The binder covered a surface of the small ribosomal subunit protein bS6c from Cyanophora where a helix lies beside a set of strands. Acidic and polar side chains on the helix border a hydrophobic patch shared by both elements.

Target sequence: MQVITLQKPSKKITYRTTYILKPSLTEEEITKEIEDYQKLLIDNGAEDIIIENTGKCRLAYLINKQNDGIYFQITYRGANTLVNILQRRMRLSINTLRYQTFKV

Starting binder, a nanobody: QVQLVETGGGLVQAGGSLRLSCATSGFISSALSAGWYRQAPGKERELVASIFRSGNIFYADSVKGRFTISRDNAKNTISLEMNSLKPDDTAVYYCNIVRSGPGGGENWGQGTQVTVSS

The two are predicted to dock like this:
Amino acid sequence: MQVITLQKPSKKITYRTTYILKPSLTEEEITKEIEDYQKLLIDNGAEDIIIENTGKCRLAYLINKQNDGIYFQITYRGANTLVNILQRRMRLSINTLRYQTFKV
Amino acid sequence: QVQLVETGGGLVQAGGSLRLSCATSGFISSALSAGWYRQAPGKERELVASIFRSGNIFYADSVKGRFTISRDNAKNTISLEMNSLKPDDTAVYYCNIVRSGPGGGENWGQGTQVTVSS
């Protein structure tokens, strides 16, 4: 008789990462950055992904600093390791000037 | 300001099909990405499908193989073909586009209700 053990599902949390891209990027370059971040999250098990351009004023308020650039936020749900994976990619990107993550 | 109007929802029996349409205010050719989202009562809004300016397409696992996203730049529309519908697909469906300019957080319309009965 084969014994089957049901694993308890991991609890998933919603995070929101705000980030600023270089103002000099072309629309094609911006598309590649936001697409790559979504793909990274999907490949690592994220759900409920929403990408938004949130306007300079609103994001500057949330991260308590004003910079020239193109302001985005990405909302995603998953394991807490997703935050580290995404932030590492953003830290290494020459096109991402700043980022900050909040638990929602 | 981008205006988004979702249409094509309705009541359909399980196994049926619907085609949703999203009329935009003329910005689809400049959009970085476009997507369809849905929200069922008591649940968070979830991504259903997205199409990027690059042409790359992503689908949620729950709809893969059943739903098809497309865009028509000439008509400034985004479409979602939904086949083999299930009761779990019941939700309000929203479209959204992502642009490089400010004001992206205001891109949500009223949505269109899809109800799938057993």

Residues are numbered sequentially along each chain, not by an antibody scheme. The target's helix presented Glu27, Ile30, Thr31, Ile34, Glu35, Gln38 and Ile42, and its strands Ile50, Ile51, Asn53 and Phe72. Every mutation was made in the binder and compared with the baseline, the best design up to that point. Structures and outcomes alike were computed, not measured in an assay.

## Mutant 1: Phe52 to Leu

Phe52, in CDR2, lay against the target's Thr31, Ile34, Glu35, Gln38 and Ile51. Changing it to Leu likely made a much looser binder than the baseline, the starting design. No reliable bound arrangement emerged. Leucine is hydrophobic too, but probably could not replace a broad, flat ring spanning successive helical turns.

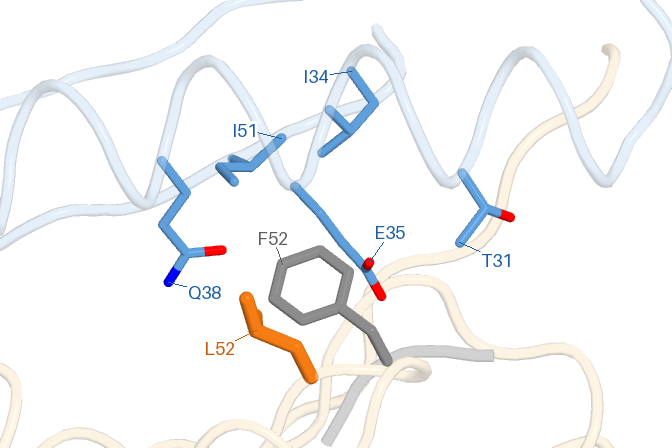
Phe52 to Leu beside the target's Thr31, Ile34, Glu35, Gln38 and Ile51, with the old side chain gray, the new one orange and target residues blue. These views use one predicted model apiece and draw its polar contacts as dashes; the discussion ignores those that don't recur across predictions.

## Mutant 2: Ser100 to Tyr

Ser100, in CDR3, formed a backbone hydrogen bond with the target's Asn53. Tyr here was predicted to weaken binding. The ring reached the target's Ile30 and Ile70, but the hydrogen bond disappeared. Contacts also changed elsewhere, with the binder's Phe52 leaving the target's Thr31, for example. Accommodating the ring may have disturbed the surrounding fit.

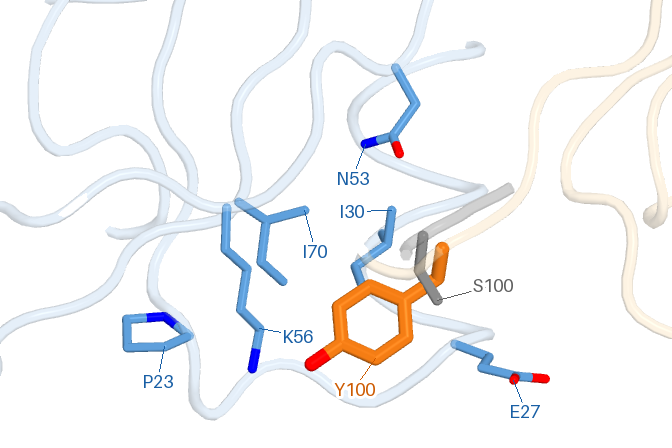
Ser100 to Tyr with the target's Pro23, Glu27, Ile30, Asn53, Lys56 and Ile70.

## Mutant 3: Leu32 to Phe

Leu32, in CDR1, nestled among the target's Glu27, Ile30, Ile34 and Phe72. Against the baseline, the Phe mutant was computed to be worse. It touched the same residues, but the binder's Ser100 lost its backbone hydrogen bond to the target's Asn53. The extra bulk perhaps displaced CDR3 without finding new partners.

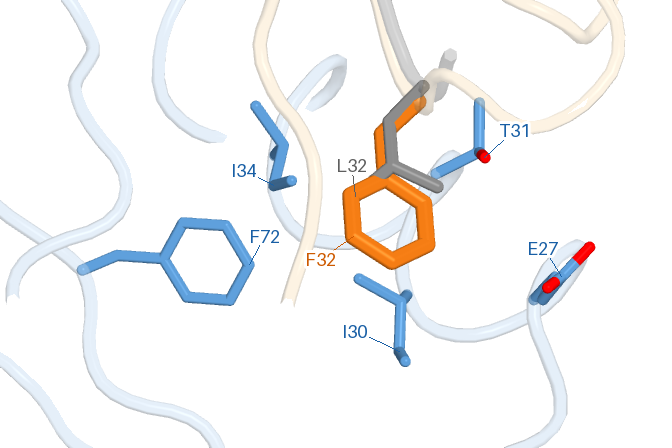
Leu32 to Phe among the target's Glu27, Ile30, Thr31, Ile34 and Phe72.

## Mutant 4: Arg53 to Lys

Arg53, in CDR2, made a salt bridge with the target's Glu27 and rested on its Thr31. With Lys, the binder was expected to be neither tighter nor looser. Both interactions survived, and another salt bridge appeared between the binder's Glu44 and the target's Arg77. Either long, positive side chain seemed to serve, and the baseline kept Arg.

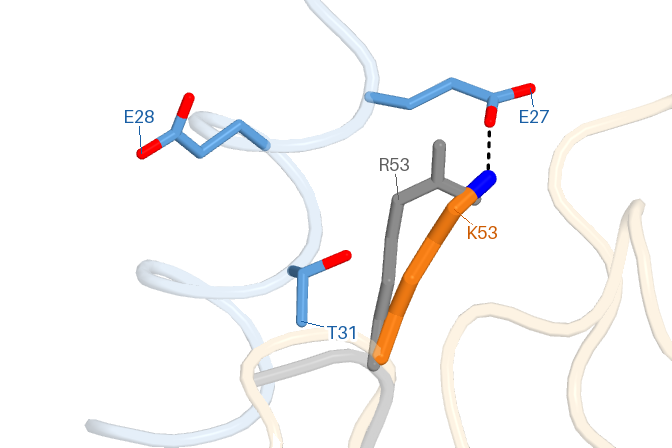
Arg53 to Lys near the target's Glu27, Glu28 and Thr31.

## Mutant 5: Pro102 to Gln

Pro102, in CDR3, only grazed the target's Asn53 and Gly55. Mutation to Gln was predicted to leave binding essentially unchanged. Glutamine brushed Asn53 alone, suggesting a peripheral position with little to gain or lose from this exchange. Pro was retained.

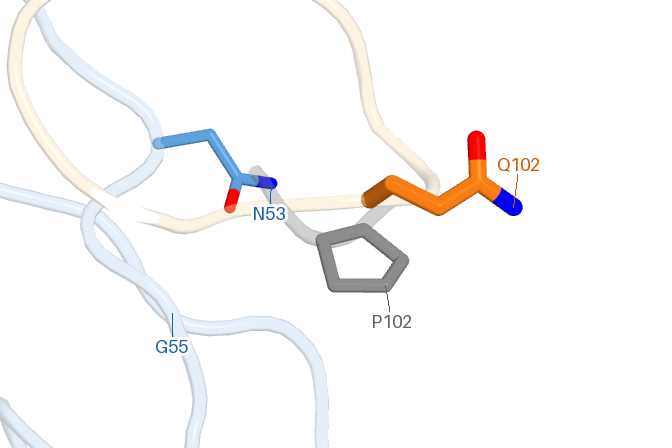
Pro102 to Gln near the target's Asn53 and Gly55.

## Mutant 6: Phe52 to Thr

Threonine, short and partly polar, replaced the CDR2 ring that covered the target's helix from Thr31 to Gln38 and reached its Ile51. The modelled result was far worse than the baseline, and the binder's placement became uncertain. Threonine presumably left much of that surface uncovered.

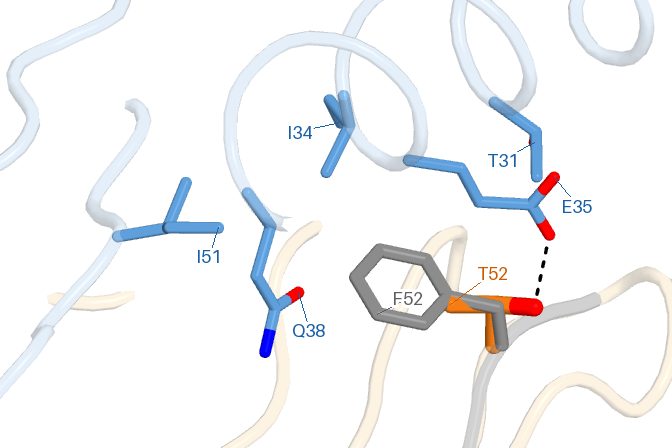
Phe52 to Thr beside the target's Thr31, Ile34, Glu35, Gln38 and Ile51.

## Mutant 7: Val98 to Gly

Val98, in CDR3, sat against Ile51 and Phe72 on the target's strands. Replacing it with Gly likely loosened binding greatly, and no dependable complex was obtained. Removing the side chain would uncover hydrophobic surface and make the loop more flexible, and either effect could have contributed.

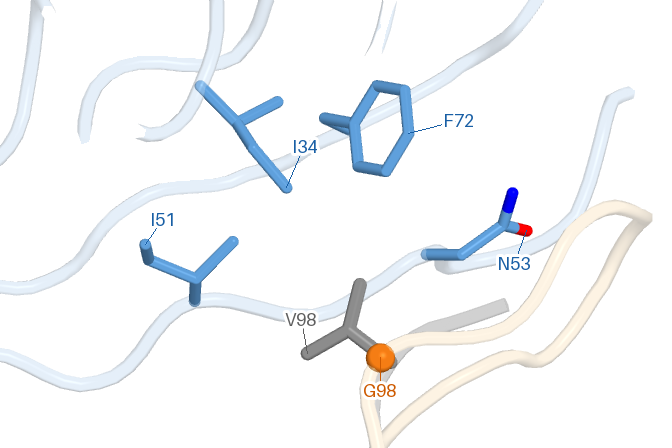
Val98 to Gly, overlaid on the baseline pose, with the target's Ile34, Ile51, Asn53 and Phe72.

## Mutant 8: Arg53 to Ile

Isoleucine took the place of the CDR2 arginine that paired with the target's Glu27 and leaned on its Thr31. This was predicted to weaken binding sharply. Contact with Thr31 persisted, but the salt bridge was gone. Since Lys had been tolerated, the missing charge was the probable cause.

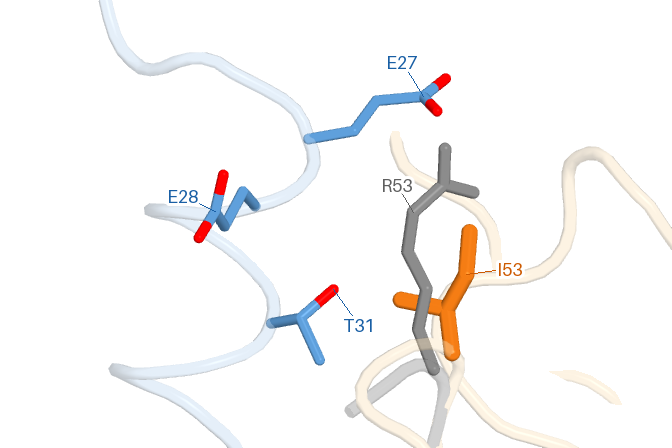
Arg53 to Ile near the target's Glu27, Glu28 and Thr31.

## Mutant 9: Phe52 to Ser

Here a small, polar serine replaced the ring lying on the target's Thr31, Ile34, Glu35, Gln38 and Ile51. In the calculation it fell far below the baseline, with no convincing binding position. A hydroxyl group apparently could not make up for the lost nonpolar surface.

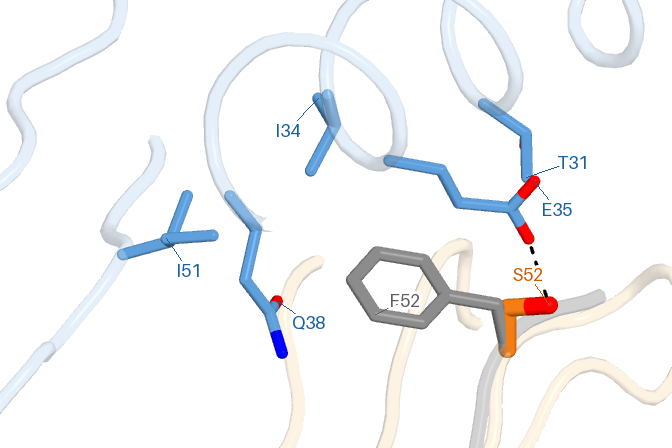
Phe52 to Ser beside the target's Thr31, Ile34, Glu35, Gln38 and Ile51.

## Mutant 10: Leu32 to Gly

This mutation removed the CDR1 side chain that touched the target's Glu27, Ile30, Ile34 and Phe72. A much looser binder was expected, and its docking could not be established. Taken with the Phe mutant, this suggested a hydrophobic site that needed filling and suited leucine's size and shape.

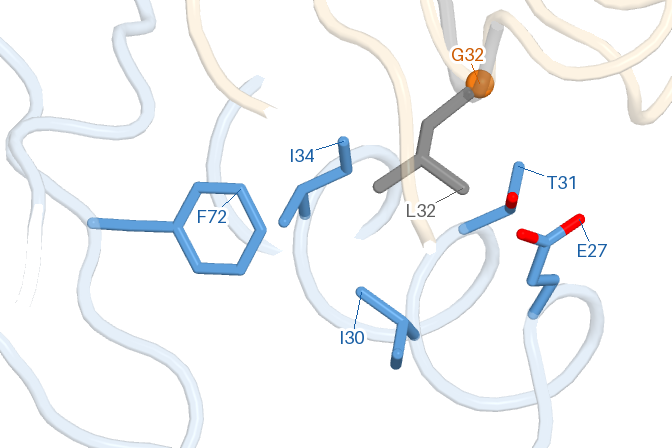
Leu32 to Gly, overlaid on the baseline pose, with the target's Glu27, Ile30, Thr31, Ile34 and Phe72.

## Mutant 11: Asn56 to Asp

Asn56, in CDR2, lay against the target's Glu35 and hydrogen-bonded to it. Asp was predicted to weaken binding. Nearly identical in shape, it kept the packing but lost the hydrogen bond. Exchanging an amide donor for a carboxylate put negative charges side by side, and their repulsion probably added to the cost.

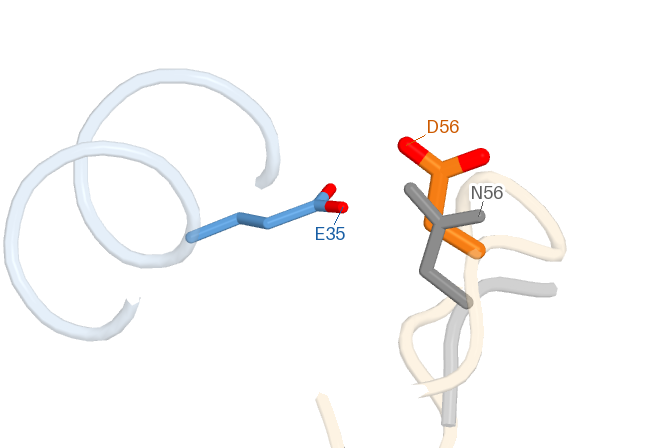
Asn56 to Asp next to the target's Glu35.

## Mutant 12: Ser50 to Pro

Ser50, in CDR2, formed a hydrogen bond with the target's Gln38. The Pro mutant was computed to be worse than the baseline. Lacking a hydroxyl, proline made only glancing contact with Gln38. The lost bond may explain the result, although proline could also have strained the binder's backbone.

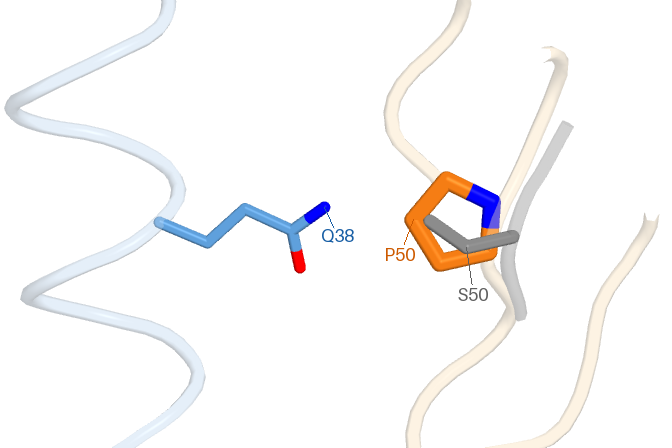
Ser50 to Pro next to the target's Gln38.

## Mutant 13: Gly101 to Ser

Gly101, in CDR3, made a backbone hydrogen bond with the target's Asn53. Mutation to Ser likely produced a tighter binder, and this design became the baseline. The contacts did not explain the gain, since Ser101 lost that bond and scarcely met Asn53. One possibility is that serine restrained a flexible, glycine-rich loop.

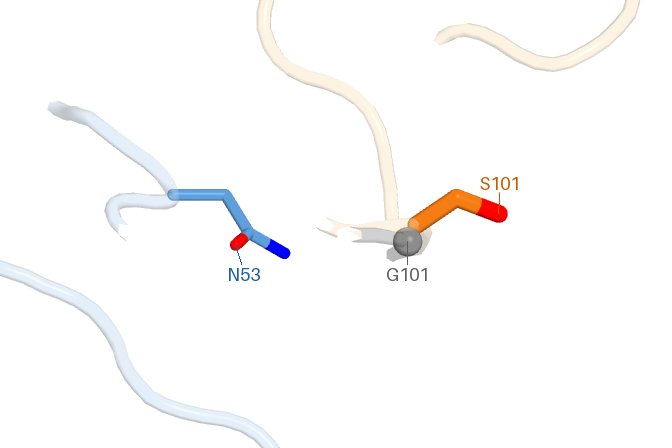
Gly101 to Ser next to the target's Asn53.

## Mutant 14: Phe52 to Val

In the baseline carrying Ser101, Phe52 covered the target's Thr31, Ile34, Glu35 and Gln38. Val was predicted to weaken binding. It touched only Gln38, and the binder shifted. New contacts formed, including a hydrogen bond from the binder's Ser33 to the backbone of the target's Ile51. However, the binder's Leu32, Ser50 and Arg53 lost their respective interactions with the target's Ile30, Gln38 and Glu27. The ring thus seemed to help position its neighbors.

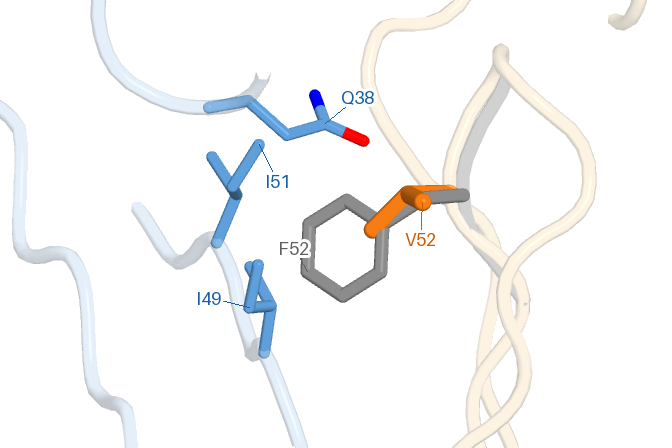
Phe52 to Val, with the baseline binder overlaid on the mutant's pose, near the target's Gln38, Ile49 and Ile51.

## Mutant 15: Ser33 to Lys

Ser33, in CDR1, had no persistent contact with the target. The Lys mutant was computed to be better and became the baseline, with Ser101 retained. Lys33 hydrogen-bonded to the target's Gln38, while the binder's Arg53 gained packing against the target's Glu27. The longer side chain probably helped by reaching a polar partner beyond serine's range.

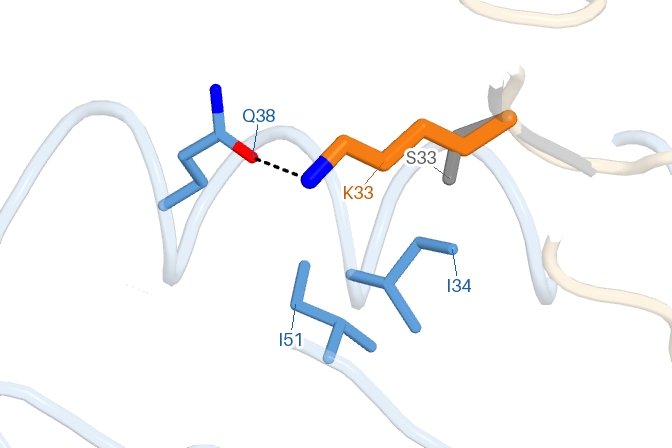
Ser33 to Lys with the target's Ile34, Gln38 and Ile51.

## Mutant 16: Arg99 to Phe

Arg99, in CDR3, engaged the target's Asn53 through a backbone hydrogen bond. Phe likely made a far looser binder than the baseline, and no trustworthy bound structure resulted. A backbone contact alone did not explain such sensitivity to the side chain. Arginine may have supported the loop's shape or complemented the target's acidic character.

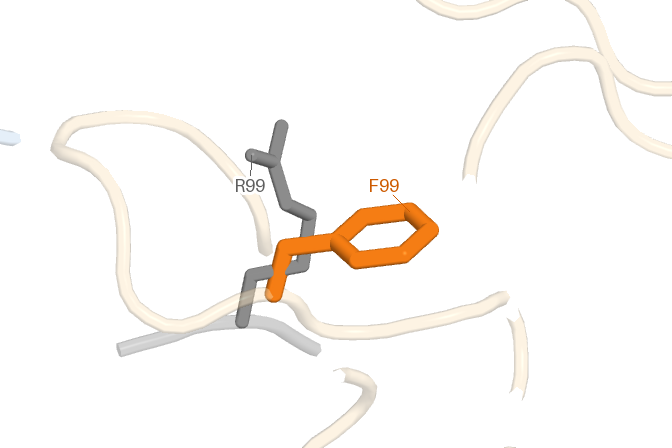
Arg99 to Phe, overlaid on the baseline pose, with no target residue close enough to be drawn.

## Mutant 17: Arg53 to Tyr

Arg53 now formed salt bridges with the target's Glu27 and Glu28 and packed against its Glu27 and Thr31. Tyr was predicted to weaken binding severely. The ring lay on Glu28 and Thr31 but could form no ion pair. As with Ile, packing seemed a poor substitute for positive charge at this acidic spot.

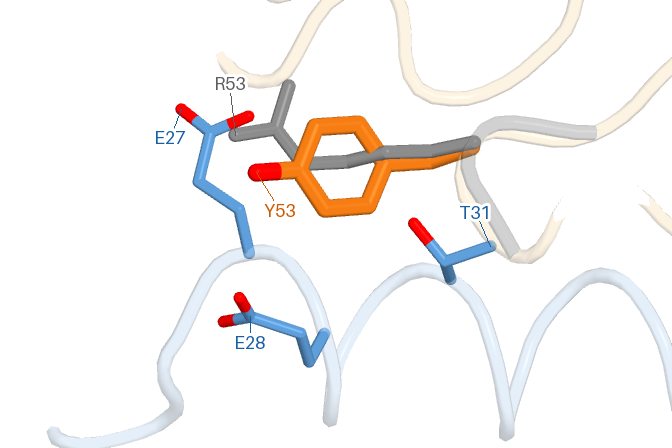
Arg53 to Tyr near the target's Glu27, Glu28 and Thr31.

## Mutant 18: Phe58 to Met

Phe58, in CDR2, rested on the target's Ile42. The Met mutant was modelled as about equal to the baseline, which kept Phe. Methionine settled against the target's Gln38 and Lys39 instead, so its flexible, nonpolar chain may have traded one contact surface for a comparable one.

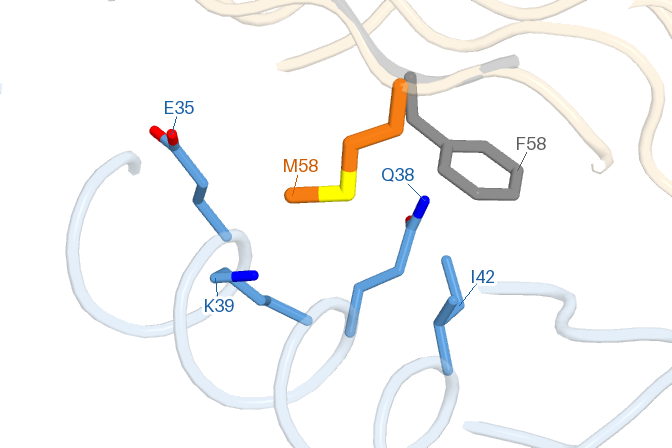
Phe58 to Met with the target's Glu35, Gln38, Lys39 and Ile42.

## The resulting design

The best design carried Gly101 to Ser and Ser33 to Lys. It was predicted to bind better than the starting nanobody, with moderate confidence in the modelled interface.

Final sequence: QVQLVETGGGLVQAGGSLRLSCATSGFISSALKAGWYRQAPGKERELVASIFRSGNIFYADSVKGRFTISRDNAKNTISLEMNSLKPDDTAVYYCNIVRSSPGGGENWGQGTQVTVSS

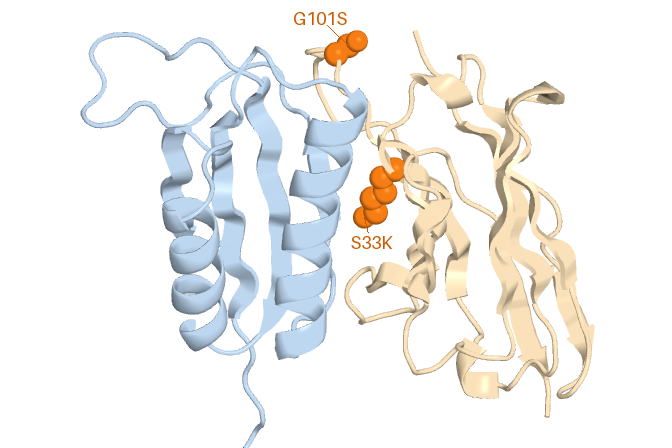
The whole final complex, with the target pale blue, the binder pale orange and the side chains that differ from the start as orange spheres.

## What the target asked of a binder

The predictions favored well-fitted hydrophobic side chains at the center of the interface. These were the binder's Phe52 across the target's helix, Leu32 against the target's Ile30, Ile34 and Phe72, and Val98 on the target's Ile51. Every smaller replacement tried at these positions was unfavorable, as was enlarging Leu32 to Phe.

Around that core, they favored polar partners matched to the helix. Binder position 53 called for a long, positive side chain facing the target's Glu27, and position 56 for a neutral hydrogen-bond donor facing its Glu35. The target's Gln38 suited a hydrogen-bonding partner, supplied at first by the binder's Ser50 and in the final design by Lys33.

In CDR3, the predictions favored keeping Arg99 and Ser100, both with backbone hydrogen bonds to the target's Asn53, and preferred Ser to Gly at position 101. Binder positions 58 and 102 tolerated the substitutions tried there. The changes to avoid, by these calculations, were shrinking the hydrophobic core, removing the charge at binder position 53, placing an acid beside the target's Glu35, and introducing proline at binder position 50 or aromatic rings at 99 and 100.